The target is an Hpt domain-containing protein from Micrococcaceae, possibly a single domain of it. The site is a helical surface with both hydrophobic and charged side chains.

Target sequence: MPEEALFDPQIIHTLAANLGNKALAYRFLSDYLDLLPRRKSRIIDALGDRDPEVAMDAILSLKITSAMVGAQDAENRCRILQSLVTQGNLGTAALEATALGNSIDALAADAQQILTFHDLLSPGGG

Starting nanobody (VHH): QVQLQESGGGLVQAGGSLRLSCAASGSLSGVLLMGWYRQAPGKQREFVAISLGGSLYYAGSVKGRFTISRDNAKNTVYLQMNSLEPEDTAVYYCNVERTNGDYWGQGTQVTVSA

Structure prediction before any mutation:
């Protein structure tokens, strides 16, 4: 069976309702996408260095912003990582961080499609 | 390394005001996001106000009552909270994300009594 989409098409409408403005929702999604590579790298690197405090800060930042944009798979994987780090299970956390990285790469591709479509419809032509 | 210290929390009656401060111990050059989040007992940490990419974002529950601002010369982020309600009771956390790291403060307690 094909995997479910990592972004629900309703994410923009939900984010726009939460922010009170559809243009802000697209801007926030664009900023979220721009931060994903750094957030991914910080989590992976902190776990590889066995630095649970840095890892928890990085995981929390990704989790909260993923919840805001409705990226449920990324949010769920962050919750799992938090639990593993809290338990001191940094080896398993590092393995799970690889799966998060793959989820983030797929999420970035989906988010870019949403932004590209929106740019094509913009009055200024982007 | 940047360390963040929140201050300005406390006990206030409903309808009152507080201003929270978040002082950074180092340079905030390269800041991508700065914001305030809160965590009430038994709840997940949630966004309150974020400055990102030149835009300001507020949670619907605080829009019109809270204002995020900053003083770049003092490396300090502020949250002005007006018309406080008991539902605003929480630990408030400052967050700064830079190109090279994520930083969270230890939190400051805000308690709003009826």
């Amino acid at each position: 069976m094909p995997e479910e989409a990592l972004f629900d098409p309703q994410i923009i409408h939900t984010l726009a309702a939460n922010l009170g403005n559809k243009a802000l929702a697209y801007r926030f999604l664009s900023d979220y996408l721009d931060l994903l590579p750094r957030r991914k790298s910080r989590i992976i690197d902190a776990l590889g260095d066995r630095d649970p405090e840095v890892a928890m800060d990085a995981i929390l930042s990704l989790k909260i912003t993923s919840a805001m944009v409705g990226a449920q798979d990324a949010e769920n994987r962050c919750r799992i990582l938090q639990s593993l780090v809290t338990q001191g299970n940094l080896g398993t956390a590092a393995l799970e961080a690889t799966a998060l990285g793959n989820s983030i790469d797929a999420l970035a591709a989906d988010a870019q499609q949403i932004l590209t479509f929106h740019d094509l419809l913009s009055p200024g032509g982007g | 390394q940047v360390q963040l210290q929140e201050s300005g929390g406390g006990l206030v009656q409903a309808g009152g005001s507080l201003r929270l401060s978040c002082a950074a111990s180092g340079s905030l050059s390269g800041v991508l996001l700065m914001g305030w989040y809160r965590q009430a007992p038994g709840k997940q940490r949630e966004f309150v106000a974020i400055s990102l990419g030149g835009s300001l974002y507020y949670a619907g529950s605080v829009k019109g009552r809270f204002t995020i601002s900053r003083d770049n010369a003092k490396n300090t982020v502020y949250l002005q909270m007006n018309s406080l309600e008991p539902e605003d009771t929480a630990v408030y956390y400052c967050n700064v994300e830079r190109t090279n790291g994520d930083y969270w403060g230890q939190g400051t307690q805000v308690t709003v009594s009826a």

Numbering is sequential along each chain, with no antibody scheme. All interfaces here are modelled, and the effects on binding are predicted from them rather than measured.

At the start, the binder's CDR2 lies against target Leu19, Leu24, Phe28, Asp31 and Met68, and its framework covers target Leu60 and Ile64. CDR1 meets target Leu35 and Arg38, while CDR3 forms salt bridges with target Arg39 and Arg42.

## Design 1: S55Y

S55Y leaves the calculation about where it was. In CDR2, Ser55 only grazes target Arg27, whereas tyrosine rests against target Leu19, Phe28 and Met68. The pose shifts, and the framework trades contacts with target Ile64 and Met68 for others with Leu60 and Asp57. Gains and losses may cancel, and the start remains the running best.

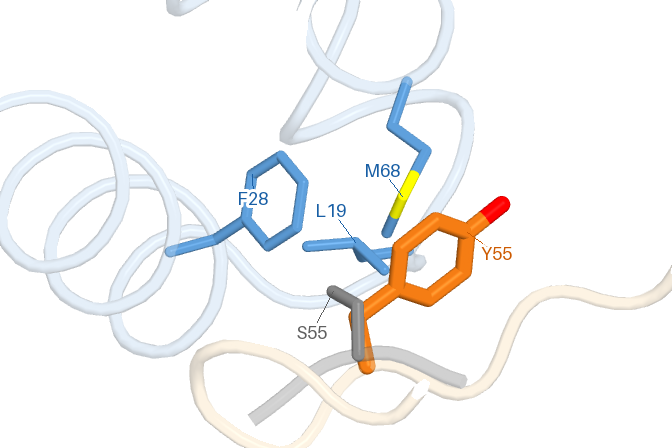
S55Y, with the old binder laid onto the new pose, the old side chain gray, the new one orange and target Leu19, Phe28 and Met68 blue. In every panel, a dashed line is a polar contact in that particular model; the text goes by what most predictions agree on, which may be fewer bonds.

## Design 2: S55F

S55F is disfavored by the calculation. Phenylalanine also reaches target Leu19 and Phe28, and the pose shifts at the cost of the same framework contacts. Unlike tyrosine, it does not pick up target Met68, which may leave those losses less well compensated.

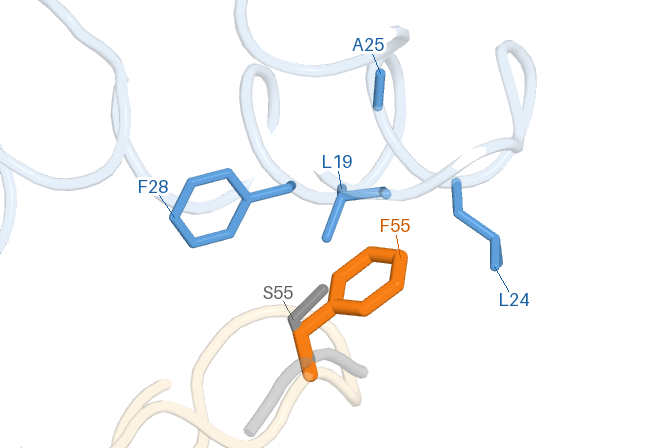
S55F beside target Leu19, Leu24, Ala25 and Phe28, with the old binder laid onto the new pose.

## Design 3: N100I

N100I makes no appreciable difference and is not kept. Asn100 in CDR3 only brushes target Arg42, and isoleucine finds no steady partner, so the added hydrophobic surface appears to go unused.

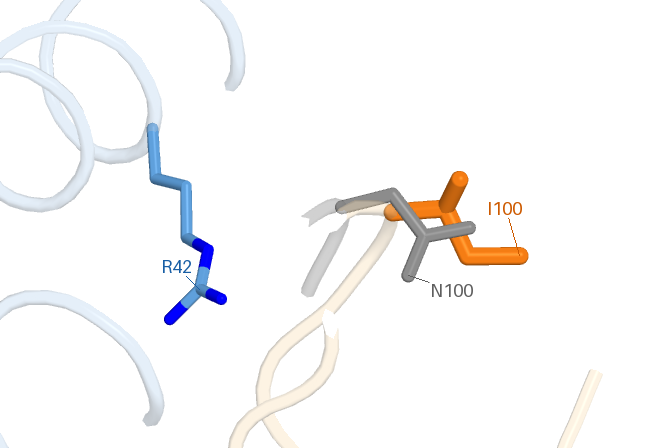
N100I near target Arg42.

## Design 4: A59T + R98K

The calculation favors A59T + R98K, which becomes the running best. In CDR2, Thr59 just reaches target Asn18, where alanine had no stable contact. In CDR3, Lys98 retains arginine's hydrogen bond to target Arg42, made through the binder's backbone. These small differences do not explain the gain, and neither swap can be credited alone.

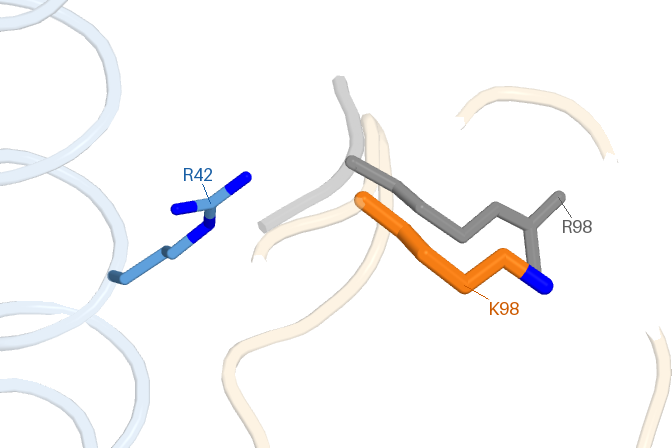
R98K beside target Arg42.

## Design 5: G101A

With G101A the result is essentially unchanged, and glycine stays. Either residue at this CDR3 position makes only glancing contact with target Arg42. Binder Leu32 loses contact with target Leu35, but overall the extra methyl group seems tolerated.

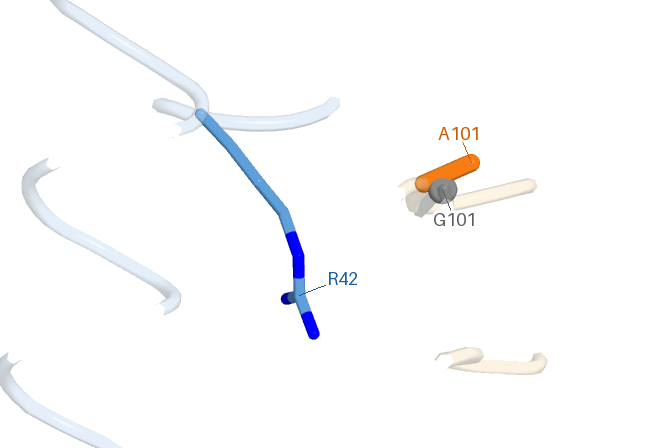
G101A near target Arg42.

## Design 6: Y57M

Y57M is strongly disfavored. In the running best, Tyr57 of CDR2 sits against target Leu19, Leu24 and Phe28 and hydrogen-bonds to target Asp31. The methionine variant cannot be placed reliably on the target. A flexible, unbranched chain may fill this patch poorly, but there are no dependable new contacts to confirm that.

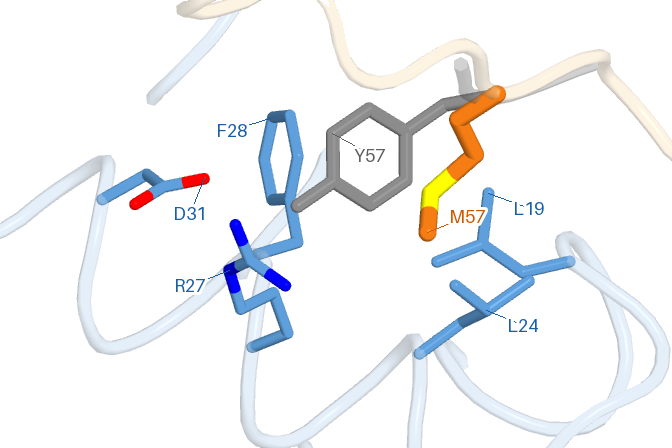
Y57M laid onto the earlier pose, with target Leu19, Leu24, Arg27, Phe28 and Asp31.

## Design 7: G101V

The calculation disfavors G101V by a wide margin. Valine, like glycine, hardly meets target Arg42. The losses lie elsewhere: binder Leu32, Leu52 and Asp102 come away from target Arg38, Leu35 and Asp57, respectively. Since alanine is tolerated, the bulkier, branched valine may distort CDR3 and disturb how the binder sits.

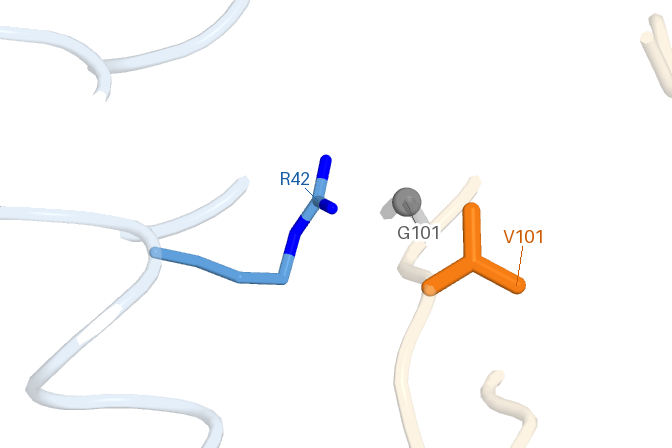
G101V near target Arg42.

## Design 8: K98D

K98D is favored and is carried forward. The binder's backbone at position 98 still bonds to target Arg42, and binder Asp102 now also rests against target Ser61. No new salt bridge appears. A plausible reason is longer-range electrostatics, since a negative charge replaces a positive one in a loop facing target Arg38, Arg39 and Arg42.

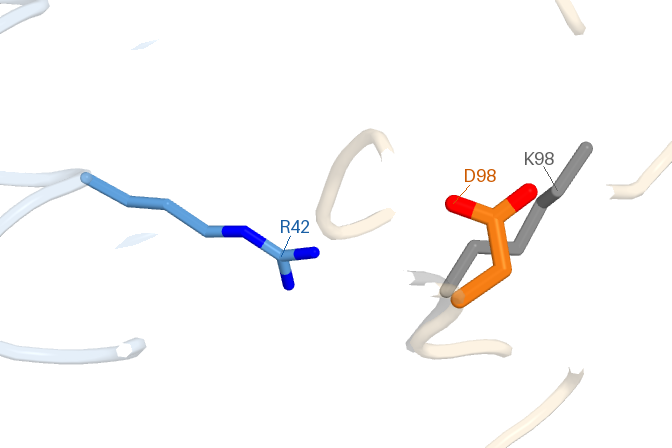
K98D beside target Arg42.

## Design 9: T59E + N100E

The pair T59E + N100E is disfavored. Like the residues they replace, binder Glu59 and Glu100 only skim target Asn18 and Arg42, respectively, while binder Tyr57 loses its hydrogen bond to target Asp31. Either swap could be responsible, but extra negative charge is evidently not enough in itself.

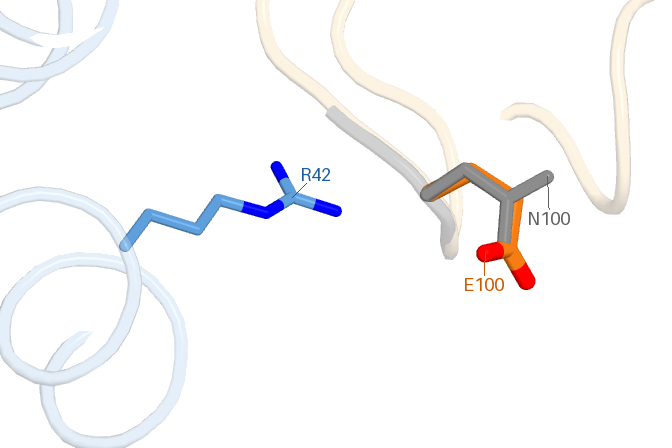
N100E near target Arg42.

## Design 10: Y58W

Y58W is disfavored by the calculation. Both rings at this CDR2 position lie at the fringe of target Asn18 and Leu19, so the larger one adds no firm contact. Binder Ile50 moves from target Met68 to Phe28, an exchange that does not clearly explain the result.

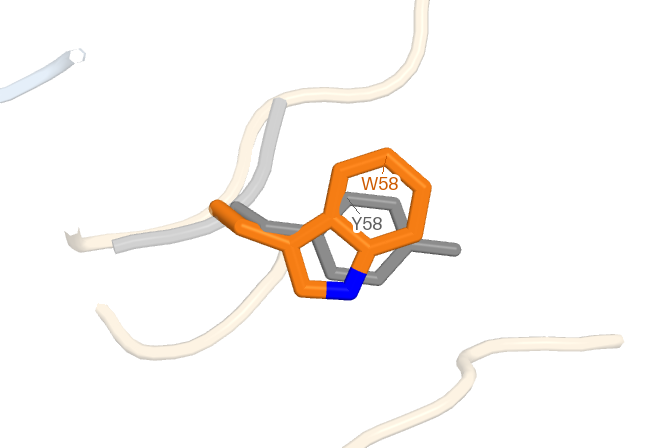
Y58W, with no target residue close enough to be drawn.

## Design 11: L52G + Y58F

Together, L52G + Y58F are heavily disfavored. Glycine removes the CDR2 side chain that lay against target Phe28 and Asp31, and binder Phe58 loses tyrosine's faint contact with target Asn18 and Leu19. Binder Tyr57 also gives up a hydrogen bond to the target's Phe28 backbone, and binder Asp102 leaves target Asp57. Lost leucine packing is a likely contributor, though it is not tested alone.

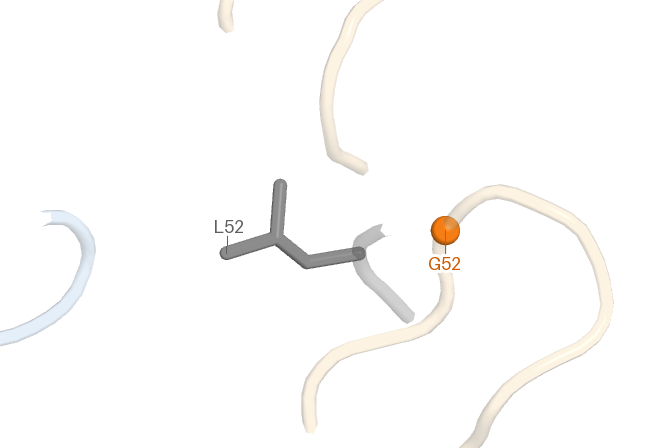
L52G, with the old binder laid onto the new pose and no target residue close enough to be drawn.

## Design 12: L32Y + Y57L

L32Y + Y57L is favored by the calculation and becomes the running best. In CDR1, Tyr32 preserves leucine's contacts with target Leu35 and Arg38 and adds hydrogen bonds to target Arg38 and Arg42. In CDR2, Leu57 still covers target Leu19, Leu24 and Phe28, without tyrosine's hydrogen bonds.

Elsewhere, binder Phe47 gains target Leu15, binder Ile50 gains target Phe28, and binder Thr59 bonds to target Asn18, while binder Thr99 loses a backbone bond to target Arg38. Each new side chain seems suited to its surroundings, a polar aromatic by the arginines and an aliphatic on the hydrophobic patch, but their effects cannot be separated.

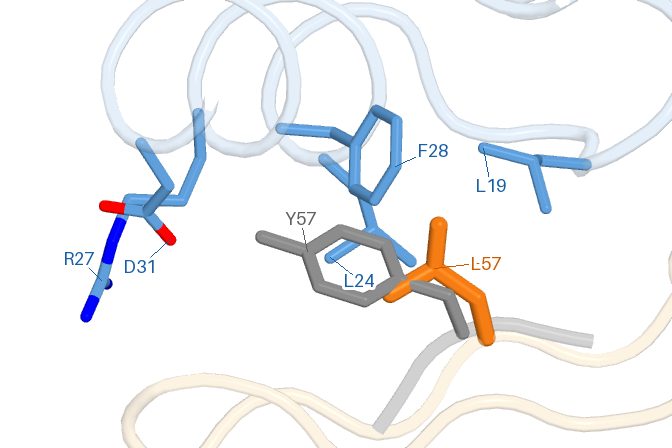
Y57L among target Leu19, Leu24, Arg27, Phe28 and Asp31.

## Design 13: L52Y + D102G

The calculation strongly disfavors L52Y + D102G. Binder Tyr52 keeps contact with target Phe28, reaches target Leu24, and hydrogen-bonds to the target's Asp31 and nearby backbone. In CDR3, however, Gly102 offers only a backbone bond to target Arg42, where aspartate had a salt bridge as well as contacts with target Asp57, Ala58 and Ser61. Binder Tyr32 also loses its bond to that arginine. The broken network may outweigh the new bonds, although neither swap is isolated.

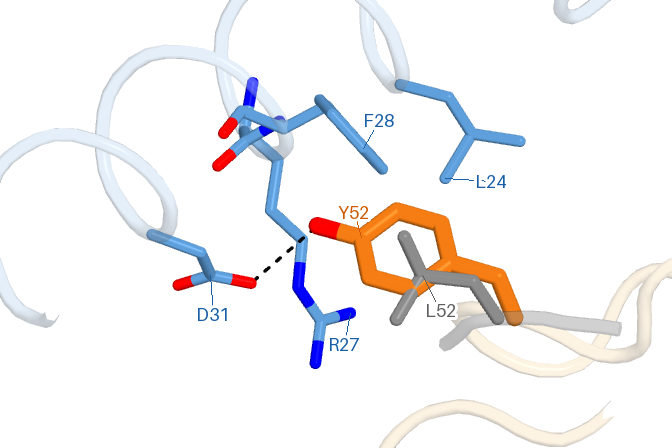
L52Y with target Leu24, Arg27, Phe28 and Asp31, the old binder laid onto the new pose.

## Design 14: S55D

S55D is neither favored nor disfavored, so serine stays. Serine scarcely reaches target Leu24 and Arg27, while aspartate leans on the first and forms a salt bridge with the second. It also comes close to target Asp31, and repulsion between the two acids may cancel the benefit.

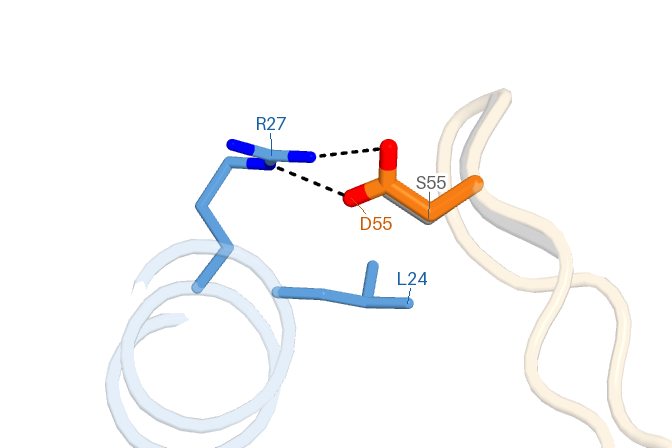
S55D beside target Leu24 and Arg27.

## Design 15: L57Y + T99W

L57Y + T99W comes out sharply disfavored. Binder Tyr57 regains its bond to target Asp31 but contacts target Arg27 in place of Leu19. In CDR3, Trp99 meets target Ala67 and lacks threonine's backbone bond to target Arg42. Binder Phe47 and Ile50 lose hydrophobic contacts too. Tyrosine served at position 57 in earlier designs, so suspicion falls on the bulky tryptophan or the combination, without proof.

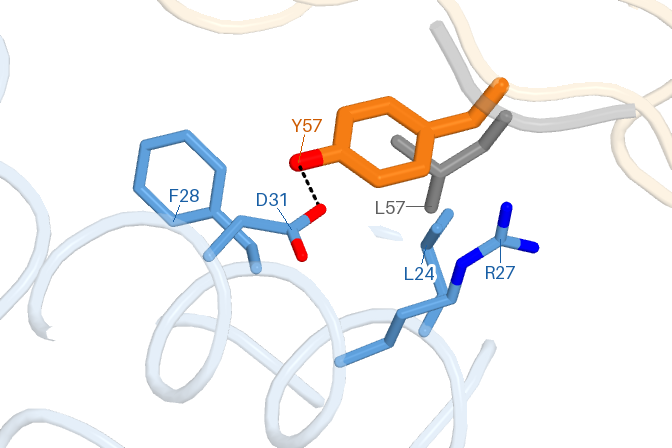
L57Y with target Leu24, Arg27, Phe28 and Asp31, the old binder laid onto the new pose.

## Design 16: G53P + N100R

G53P + N100R is strongly disfavored by the calculation. Beforehand, the backbone of Gly53 in CDR2 bonds to target Arg27, and binder Asn100 lightly touches target Arg42. The variant yields no trustworthy pose. Proline could strain the loop, and arginine could be repelled by the target's arginines, but both ideas are conjecture.

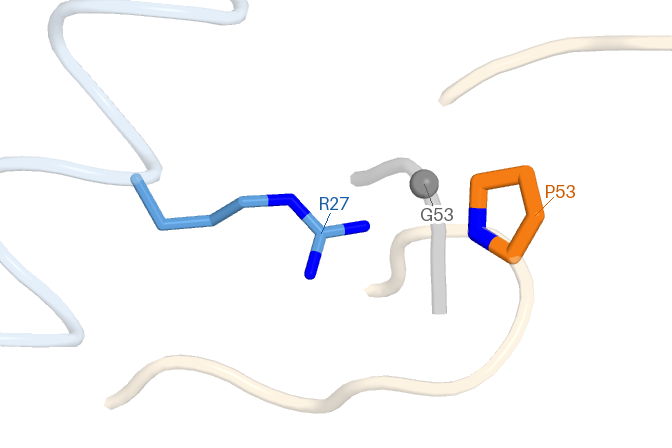
G53P laid onto the earlier pose, with target Arg27.

## Design 17: G101F

The calculation disfavors G101F. Binder Gly101 by now makes a backbone bond to target Arg42, which phenylalanine keeps while adding contact with target Val54. Across the interface, binder Phe47 loses target Leu15, and binder Thr59 and Gly60 lose their bonds to target Asn18. As with valine, bulk here seems to cost contacts at a distance.

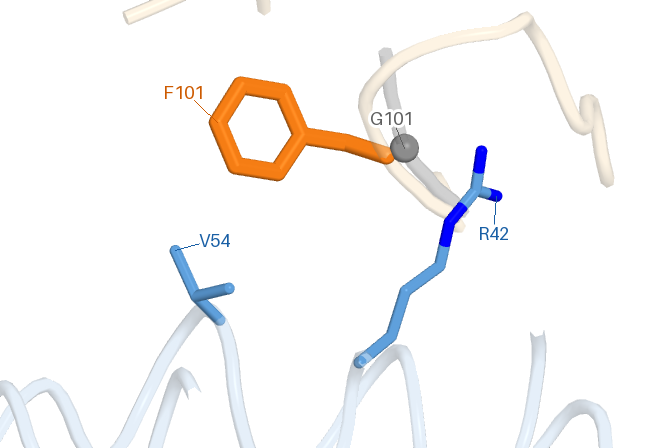
G101F beside target Arg42 and Val54.

## What the target wants

The best design overall is design 12, which carries L32Y + Y57L + A59T + R98D relative to the start. The calculation favors it greatly over the starting nanobody, and its interface is predicted with confidence.

Final sequence: QVQLQESGGGLVQAGGSLRLSCAASGSLSGVYLMGWYRQAPGKQREFVAISLGGSLLYTGSVKGRFTISRDNAKNTVYLQMNSLEPEDTAVYYCNVEDTNGDYWGQGTQVTVSA

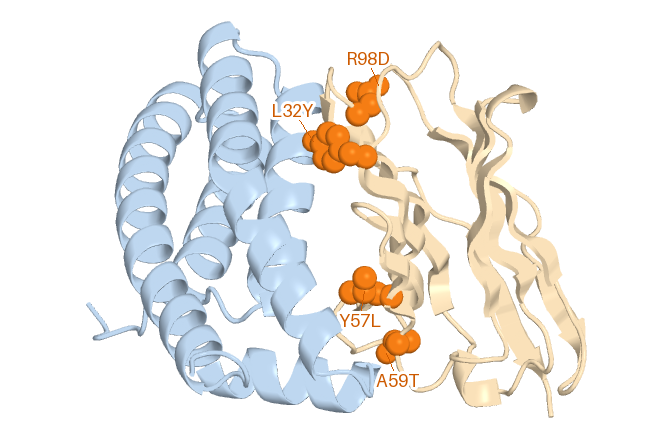
The final complex, with the target pale blue, the binder pale orange and side chains that differ from the start as orange spheres.

The predictions favor hydrophobic cover for target Leu15, Leu19, Leu24, Phe28 and Met68, supplied by binder Phe47, Ile50, Leu52 and Leu57. Position 57 accommodates leucine or tyrosine, but methionine fares badly. The binder's framework residues Tyr37, Arg45 and Trp104 extend the cover over target Ile64, though none was varied.

Opposite target Arg38, Arg39 and Arg42, the predictions favor well-placed acids and hydrogen-bond partners. Binder Glu97 and Asp102 make the salt bridges, aspartate is preferred to lysine at 98, and Tyr32 and the CDR3 backbone add hydrogen bonds. At the other end, the binder's small, polar Thr59 bonds to target Asn18.

They also favor keeping binder position 101 small and avoiding tryptophan at 58 or phenylalanine at 55. Paired swaps that remove binder Leu52, Gly53, Thr99 or Asp102 are strongly disfavored, so these residues are best retained, although their individual roles remain uncertain. Any new contact should be weighed against the contacts it displaces and the charges beside it.